Student: Which surface does this nanobody cover on its target, a bacterial plasmid stabilization protein?

The target is: MTYQLQFTDIALANLKKYPVKDQSLILGKTEQLADQPLQKSNVKRLVDFDVSYRLRAGNYRIFFERDDTLKIIDIIDILPRDRAYQRNR

The starting binder is: QVQLQESGGGLVQAGGSLRLSCAASGSISNIKMRGWYRQAPGKQRELLASIFTRNIILYADSVKDRFTISRDNAKNTVYLQINSLKPEDTAVYYCNSVTMDDDDDTYEYWGQGTQVTVSS

Structure prediction before any mutation:
Amino acid sequence: MTYQLQFTDIALANLKKYPVKDQSLILGKTEQLADQPLQKSNVKRLVDFDVSYRLRAGNYRIFFERDDTLKIIDIIDILPRDRAYQRNR
Amino acid sequence: QVQLQESGGGLVQAGGSLRLSCAASGSISNIKMRGWYRQAPGKQRELLASIFTRNIILYADSVKDRFTISRDNAKNTVYLQINSLKPEDTAVYYCNSVTMDDDDDTYEYWGQGTQVTVSS
């Protein structure tokens, strides 16, 4: 049950700023999510936020939408933990 | 436990092209990222291109339209095609790889580097 994995331009721009080992961890975790899209490990559904889900990857938070009809994981943004929730509203 | 070997560097005239190769051996099943860097004398090492296991590819803005990363999984080899070369592309080019284990620890591995020299 593998979903298509896609990234917004903002997510890719932020990812490029991080050390390559962090990029590799982040992308490894998004691959695991796309392979098992209903997993609960490190995933939280967000309430009153502009993005529906967050995946934890070390010190990073990966914000994503999931479309179960089209089988897509859409990575909206990738932020360090200390900046991640400042974008609500 | 990953060994990387670059090849394909050399002397080329401005406007020319080279294809760099990086063969991986050893414990390669855990590789999540293969990448190319360069370092000119007196400058910091610069990430140029990365390719990840789902063919996600990232390029530095400075090289985006001239450089192309690709891979051949059967040969465990990644390539960097470098086109429209300029004297400022003169550098030692390094390949790198990052592994991720089951505990989410990551490890970097580097090749020895291959010299690219662009003459006017």

Tutor: Mainly a helical face spanning Leu15 to Glu31, plus nearby strand residues. Numbering is sequential along each chain, with no antibody scheme. Every structure and binding outcome here is computed, not measured.

Student: Binder Met100 in CDR3 rests on target Leu25 and Gly28. How does M100N change binding?

Tutor: It is predicted to erode binding severely, and no reliable pose emerges. A short polar amide probably suits this greasy patch poorly.

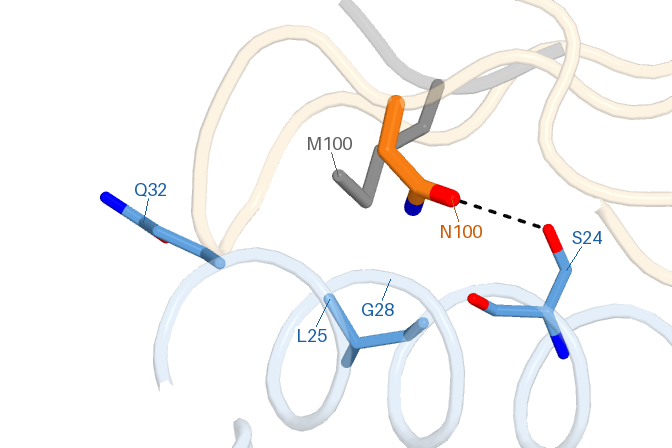
M100N near target Leu25 and Gly28, with the old side chain gray, the new one orange and target residues blue. Throughout, dashed lines are the polar contacts of just the one model drawn; the text counts only contacts that most of the models share.

Student: In CDR2, Phe52 lies against target Gln23, Ser24 and Leu27, Leu58 meets Leu15 and Lys16, and Tyr59's backbone hydrogen-bonds to Lys16. Is F52R+L58I+Y59E a stronger or weaker candidate?

Tutor: Far weaker, the prediction suggests, with no dependable placement. Trading two aromatics for charges may be costly, but no edit can be singled out.

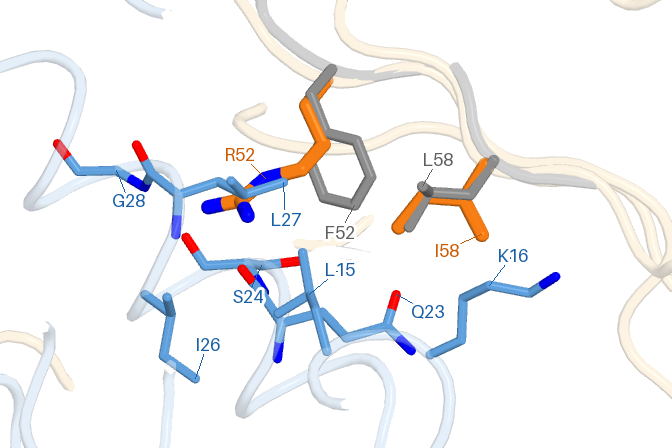
F52R and L58I, laid onto the earlier pose, near target Leu15, Lys16, Gln23 and Leu27.

Student: Binder Arg34 and Asp105 make no lasting target contact, while Met100 covers Leu25 and Gly28. Would R34M+M100L+D105N bind better or worse?

Tutor: Better, as modelled, so it becomes the working design. Leu100 covers the same patch, and Met34 and Asn105 stay off the target. The contacts don't reveal which edit helps.

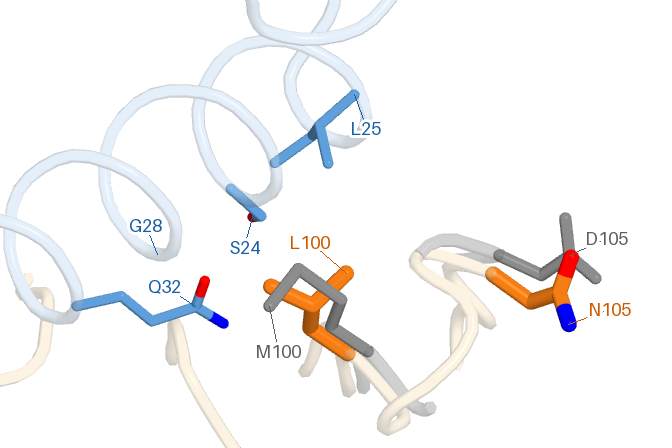
M100L and D105N, with target Ser24, Leu25, Gly28 and Gln32.

Student: Leu58 now touches only target Lys16. Is the effect of L58F on affinity positive, negative or null?

Tutor: Positive in the prediction, and the edit is carried forward. Phe58 reaches Leu15, Lys16 and Gln23, so the ring probably fills space that leucine leaves open.

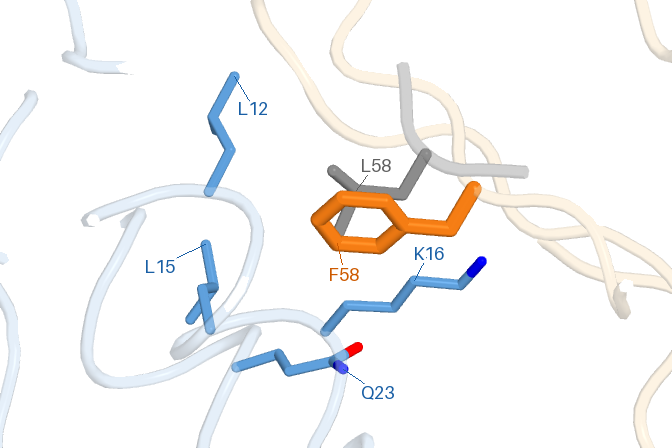
L58F among target Leu12, Leu15, Lys16 and Gln23.

Student: Val98 in CDR3 sits against target Lys21 and Ser24. Does V98R enhance binding?

Tutor: No, computed binding falls sharply. Arg98 adds contact with Val20, but binder Arg54 loses Glu31, and Tyr59 and framework Asp61 lose their bonds to Lys16. A long positive side chain beside Lys21 may push the binder out of position.

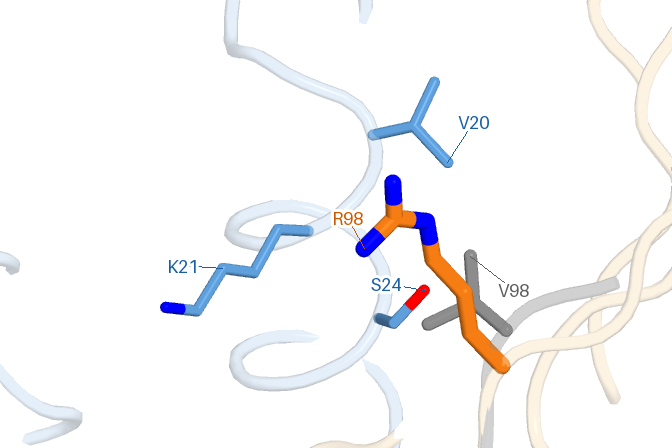
V98R beside target Val20, Lys21 and Ser24.

Student: Phe58 contacts target Leu15, Lys16 and Gln23. Is F58W predicted to be the better binder?

Tutor: No, predicted much worse. Trp58 keeps Leu15 and Lys16 and hydrogen-bonds to Gln23, while binder Lys32 and Thr53 gain packing. These contacts don't explain the drop; perhaps the larger ring fits awkwardly.

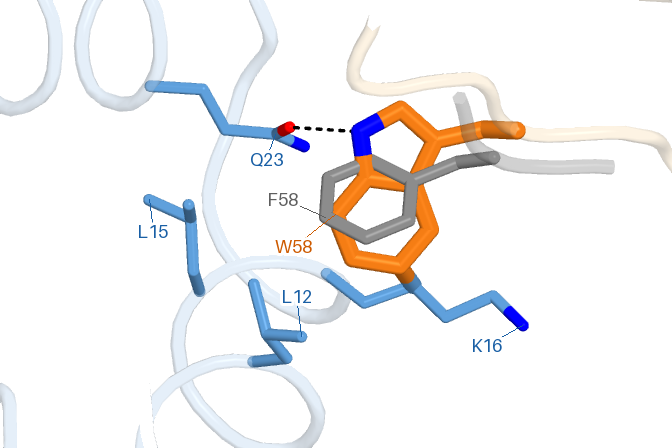
F58W among target Leu12, Leu15, Lys16 and Gln23.

Student: Thr53 hydrogen-bonds to target Glu31, Phe52 covers Gln23, Ser24 and Leu27, and Phe58 covers Leu15, Lys16 and Gln23. What does F52P+T53R+F58V do to binding?

Tutor: It is expected to weaken binding greatly, and the pose becomes uncertain. Two rings disappear and proline may distort CDR2, though the effects can't be separated.

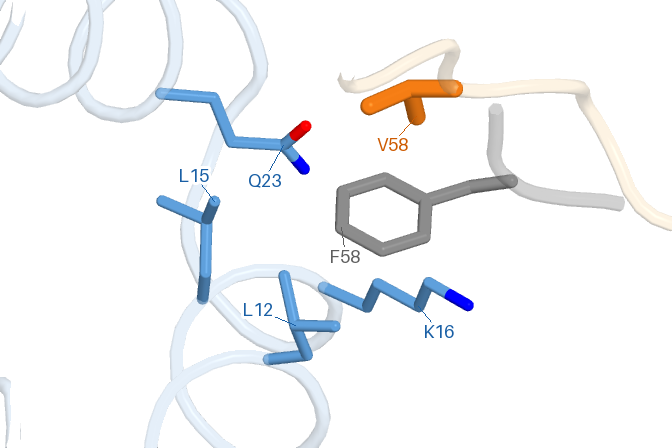
F58V with target Leu12, Leu15, Lys16 and Gln23.

Student: Glu108 in CDR3 leans on target Lys21. Does E108V make a stronger or weaker candidate?

Tutor: Much weaker, by prediction. Val108 only grazes Lys21, and binder Val98 loses that contact too. A negative charge plausibly helps hold the lysine in place.

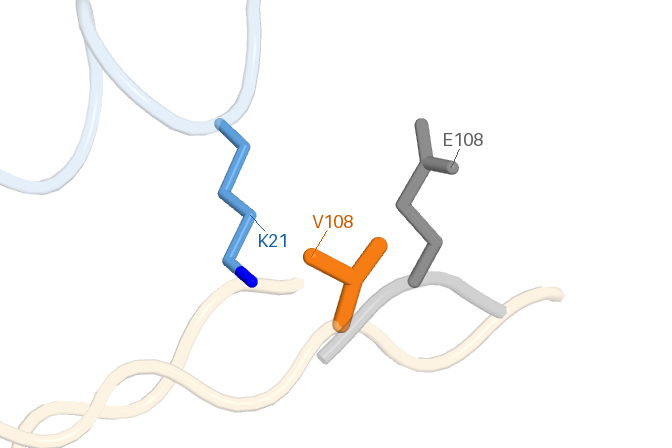
E108V beside target Lys21.

Student: Arg54 in CDR2 currently lies against target Leu5 and Glu31. Would R54V bind better or worse than the working design?

Tutor: Better, according to the model, and it joins the working design. Val54 keeps both contacts and adds Leu27. A compact nonpolar group seems to suit these leucines, even with an acid nearby.

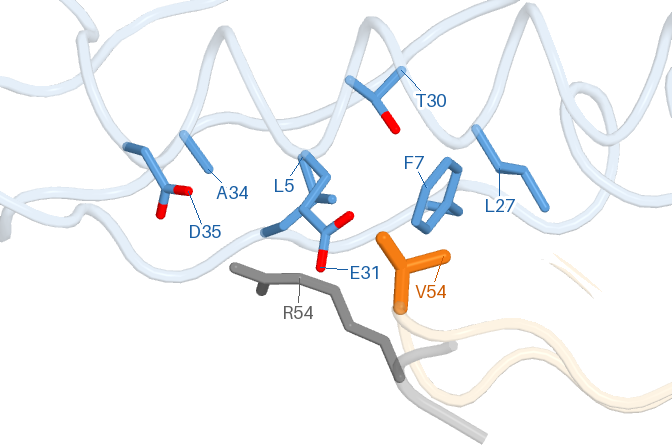
R54V near target Leu5, Phe7, Leu27 and Glu31.

Student: Val54 touches target Leu5, Leu27 and Glu31, Tyr59's backbone bonds to Lys16, and Leu100 covers Leu25 and Gly28. What is the effect of V54I+Y59F+L100N on affinity?

Tutor: Strongly negative, as computed. Ile54 adds Phe7, and Phe59 keeps the backbone bond. Asn100 hydrogen-bonds to Ser24 instead of covering its patch, while binder Lys32, Asp104 and Thr106 lose packing on Gly28, Lys29 and Leu25, respectively. Asn100 is the likeliest cause, given its earlier result alone.

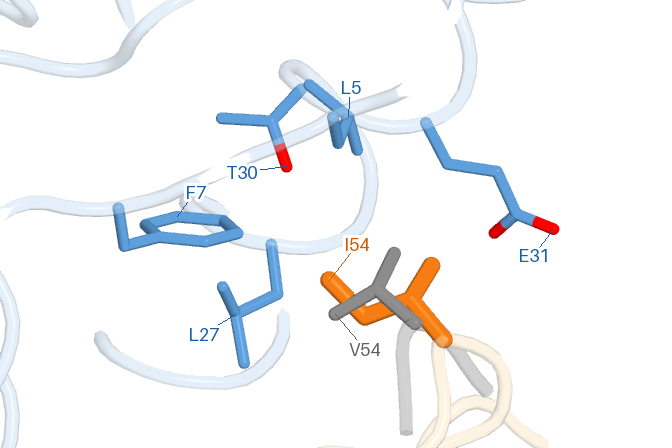
V54I near target Leu5, Phe7, Leu27 and Glu31.

Student: With Leu100 still on target Leu25 and Gly28, does L100G enhance binding?

Tutor: No, it reduces predicted binding. Gly100 holds no steady contact, binder Lys32 loses Gly28 and its Glu31 salt bridge, and Asp104 loses packing on Lys29. A hydrophobic side chain here apparently steadies its neighbours too.

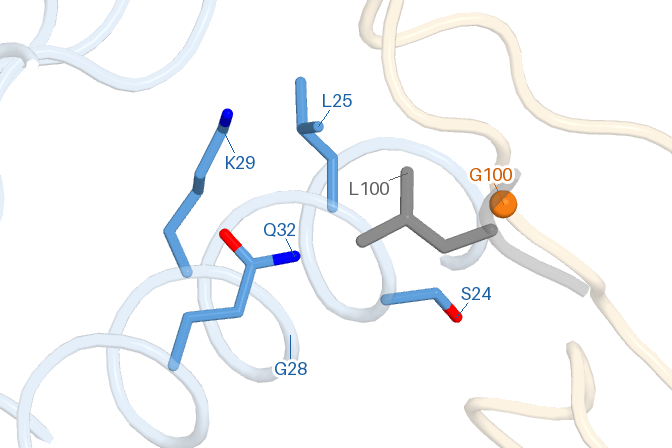
L100G near target Leu25, Gly28 and Lys29.

Student: Back to Glu108, on target Lys21. Is E108D predicted to bind better?

Tutor: No, predicted comparable, so Glu108 stays. Asp108 still meets Lys21. Considering the valine result, charge seems to matter more than length.

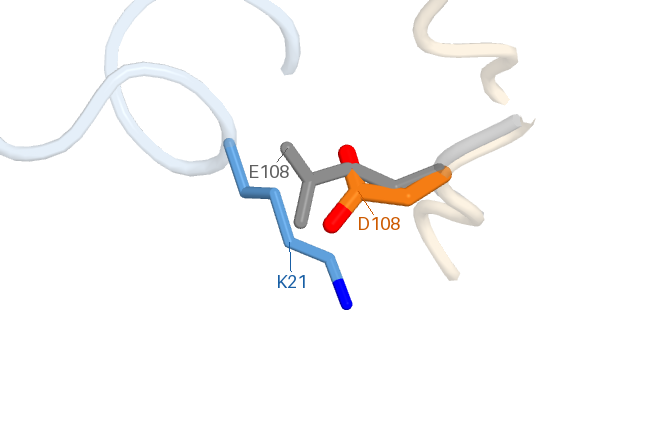
E108D beside target Lys21.

Student: Met33 in CDR1 touches target Val20. How does M33Q change binding?

Tutor: It leaves modelled binding about as is, and Met33 stays. Gln33 still touches Val20, though binder Thr106 slips off Lys21. A side chain of similar length may be enough here.

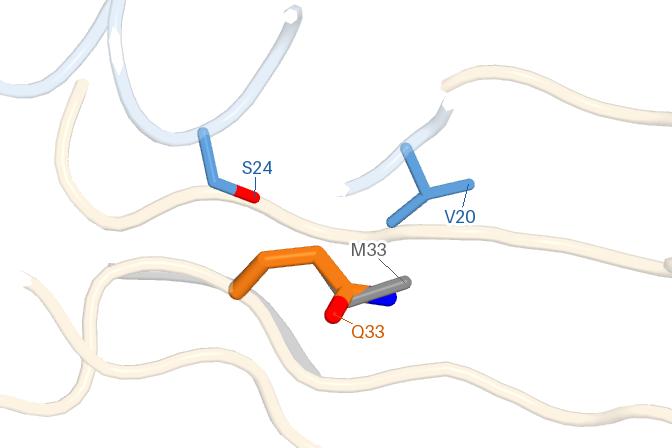
M33Q near target Val20 and Ser24.

Student: Phe58 still spans target Leu15, Lys16 and Gln23. Is F58R a stronger or weaker candidate?

Tutor: Weaker, the calculation indicates. Arg58 touches Lys16 and hydrogen-bonds to Leu12's backbone, but gives up Leu15 and Gln23. Binder Tyr59 loses its Lys16 bond, and Asp104 and Thr106 lose packing. One new bond probably can't replace the ring's fit, especially with a positive charge beside lysine.

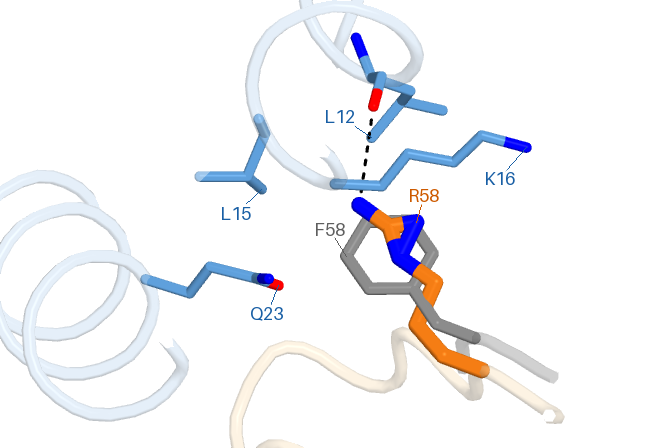
F58R among target Leu12, Leu15, Lys16 and Gln23.

Student: Phe52 rests on target Gln23, Ser24 and Leu27. Would F52Y bind better or worse?

Tutor: Neither; predicted binding is about the same, so Phe52 remains. Tyr52 keeps the packing and adds a hydrogen bond to Gln23, which may merely replace bonds to water.

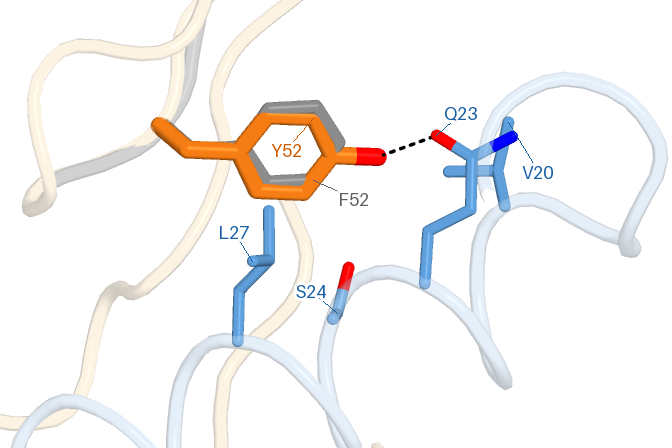
F52Y near target Gln23, Ser24 and Leu27.

Student: Lys32 touches target Gly28 and salt-bridges Glu31, Ile56 meets Phe7, Leu12 and Leu27, and Phe58 meets Leu15, Lys16 and Gln23. How does K32R+I56F+F58I affect affinity?

Tutor: Very negatively, in the model. Arg32 keeps Gly28 without the salt bridge, Phe56 trades Phe7 for Leu15, and Ile58 only brushes Lys16 and Gln23. Binder Tyr59 also loses its Lys16 bond. Any of the edits could contribute.

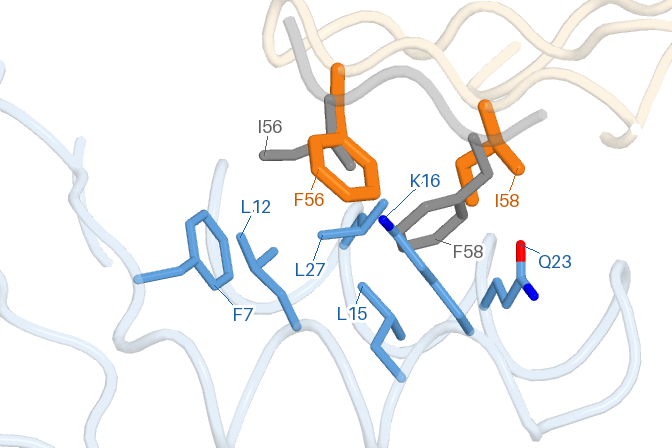
I56F and F58I near target Phe7, Leu12, Leu15, Lys16, Gln23 and Leu27.

Student: Which design comes out best overall?

Tutor: The one carrying R34M+R54V+L58F+M100L+D105N, which has a confident modelled interface and is predicted to bind far better than the start.

Its sequence is: QVQLQESGGGLVQAGGSLRLSCAASGSISNIKMMGWYRQAPGKQRELLASIFTVNIIFYADSVKDRFTISRDNAKNTVYLQINSLKPEDTAVYYCNSVTLDDDDNTYEYWGQGTQVTVSS

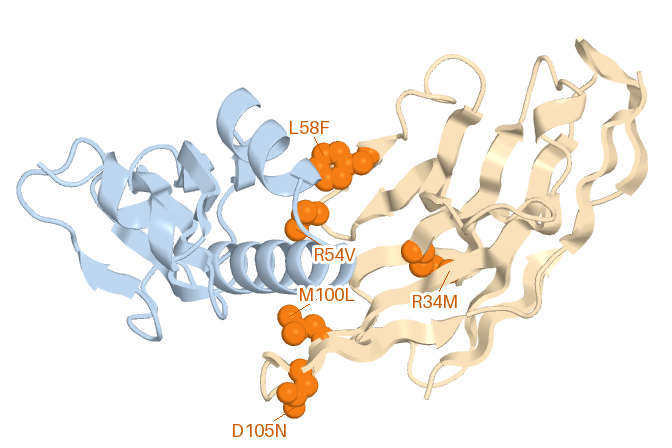
The final complex, with the target pale blue, the binder pale orange and side chains that differ from the start as orange spheres.

Student: So what does this target want from a binder?

Tutor: The predictions favor well-fitted hydrophobic side chains bordered by complementary charges. In CDR2, that means Phe or Tyr at 52, compact Val54 against target Leu5 and Leu27, and Phe58 against Leu15, Lys16 and Gln23. Ile56 adds packing, though it is never varied alone. In CDR3, they favor small Val98, Leu or Met at 100 over Leu25 and Gly28, and an acid at 108 beside Lys21. Position 33 accepts Met or Gln. Binder Lys32, Asp61 and Asp104 form salt bridges with Glu31, Lys16 and Lys29, respectively.

The predictions disfavor arginine at 58 or 98 beside the target's lysines, tryptophan at 58, asparagine or glycine at 100, and valine at 108. They also suggest that an extra hydrogen bond is little reason to give up good packing.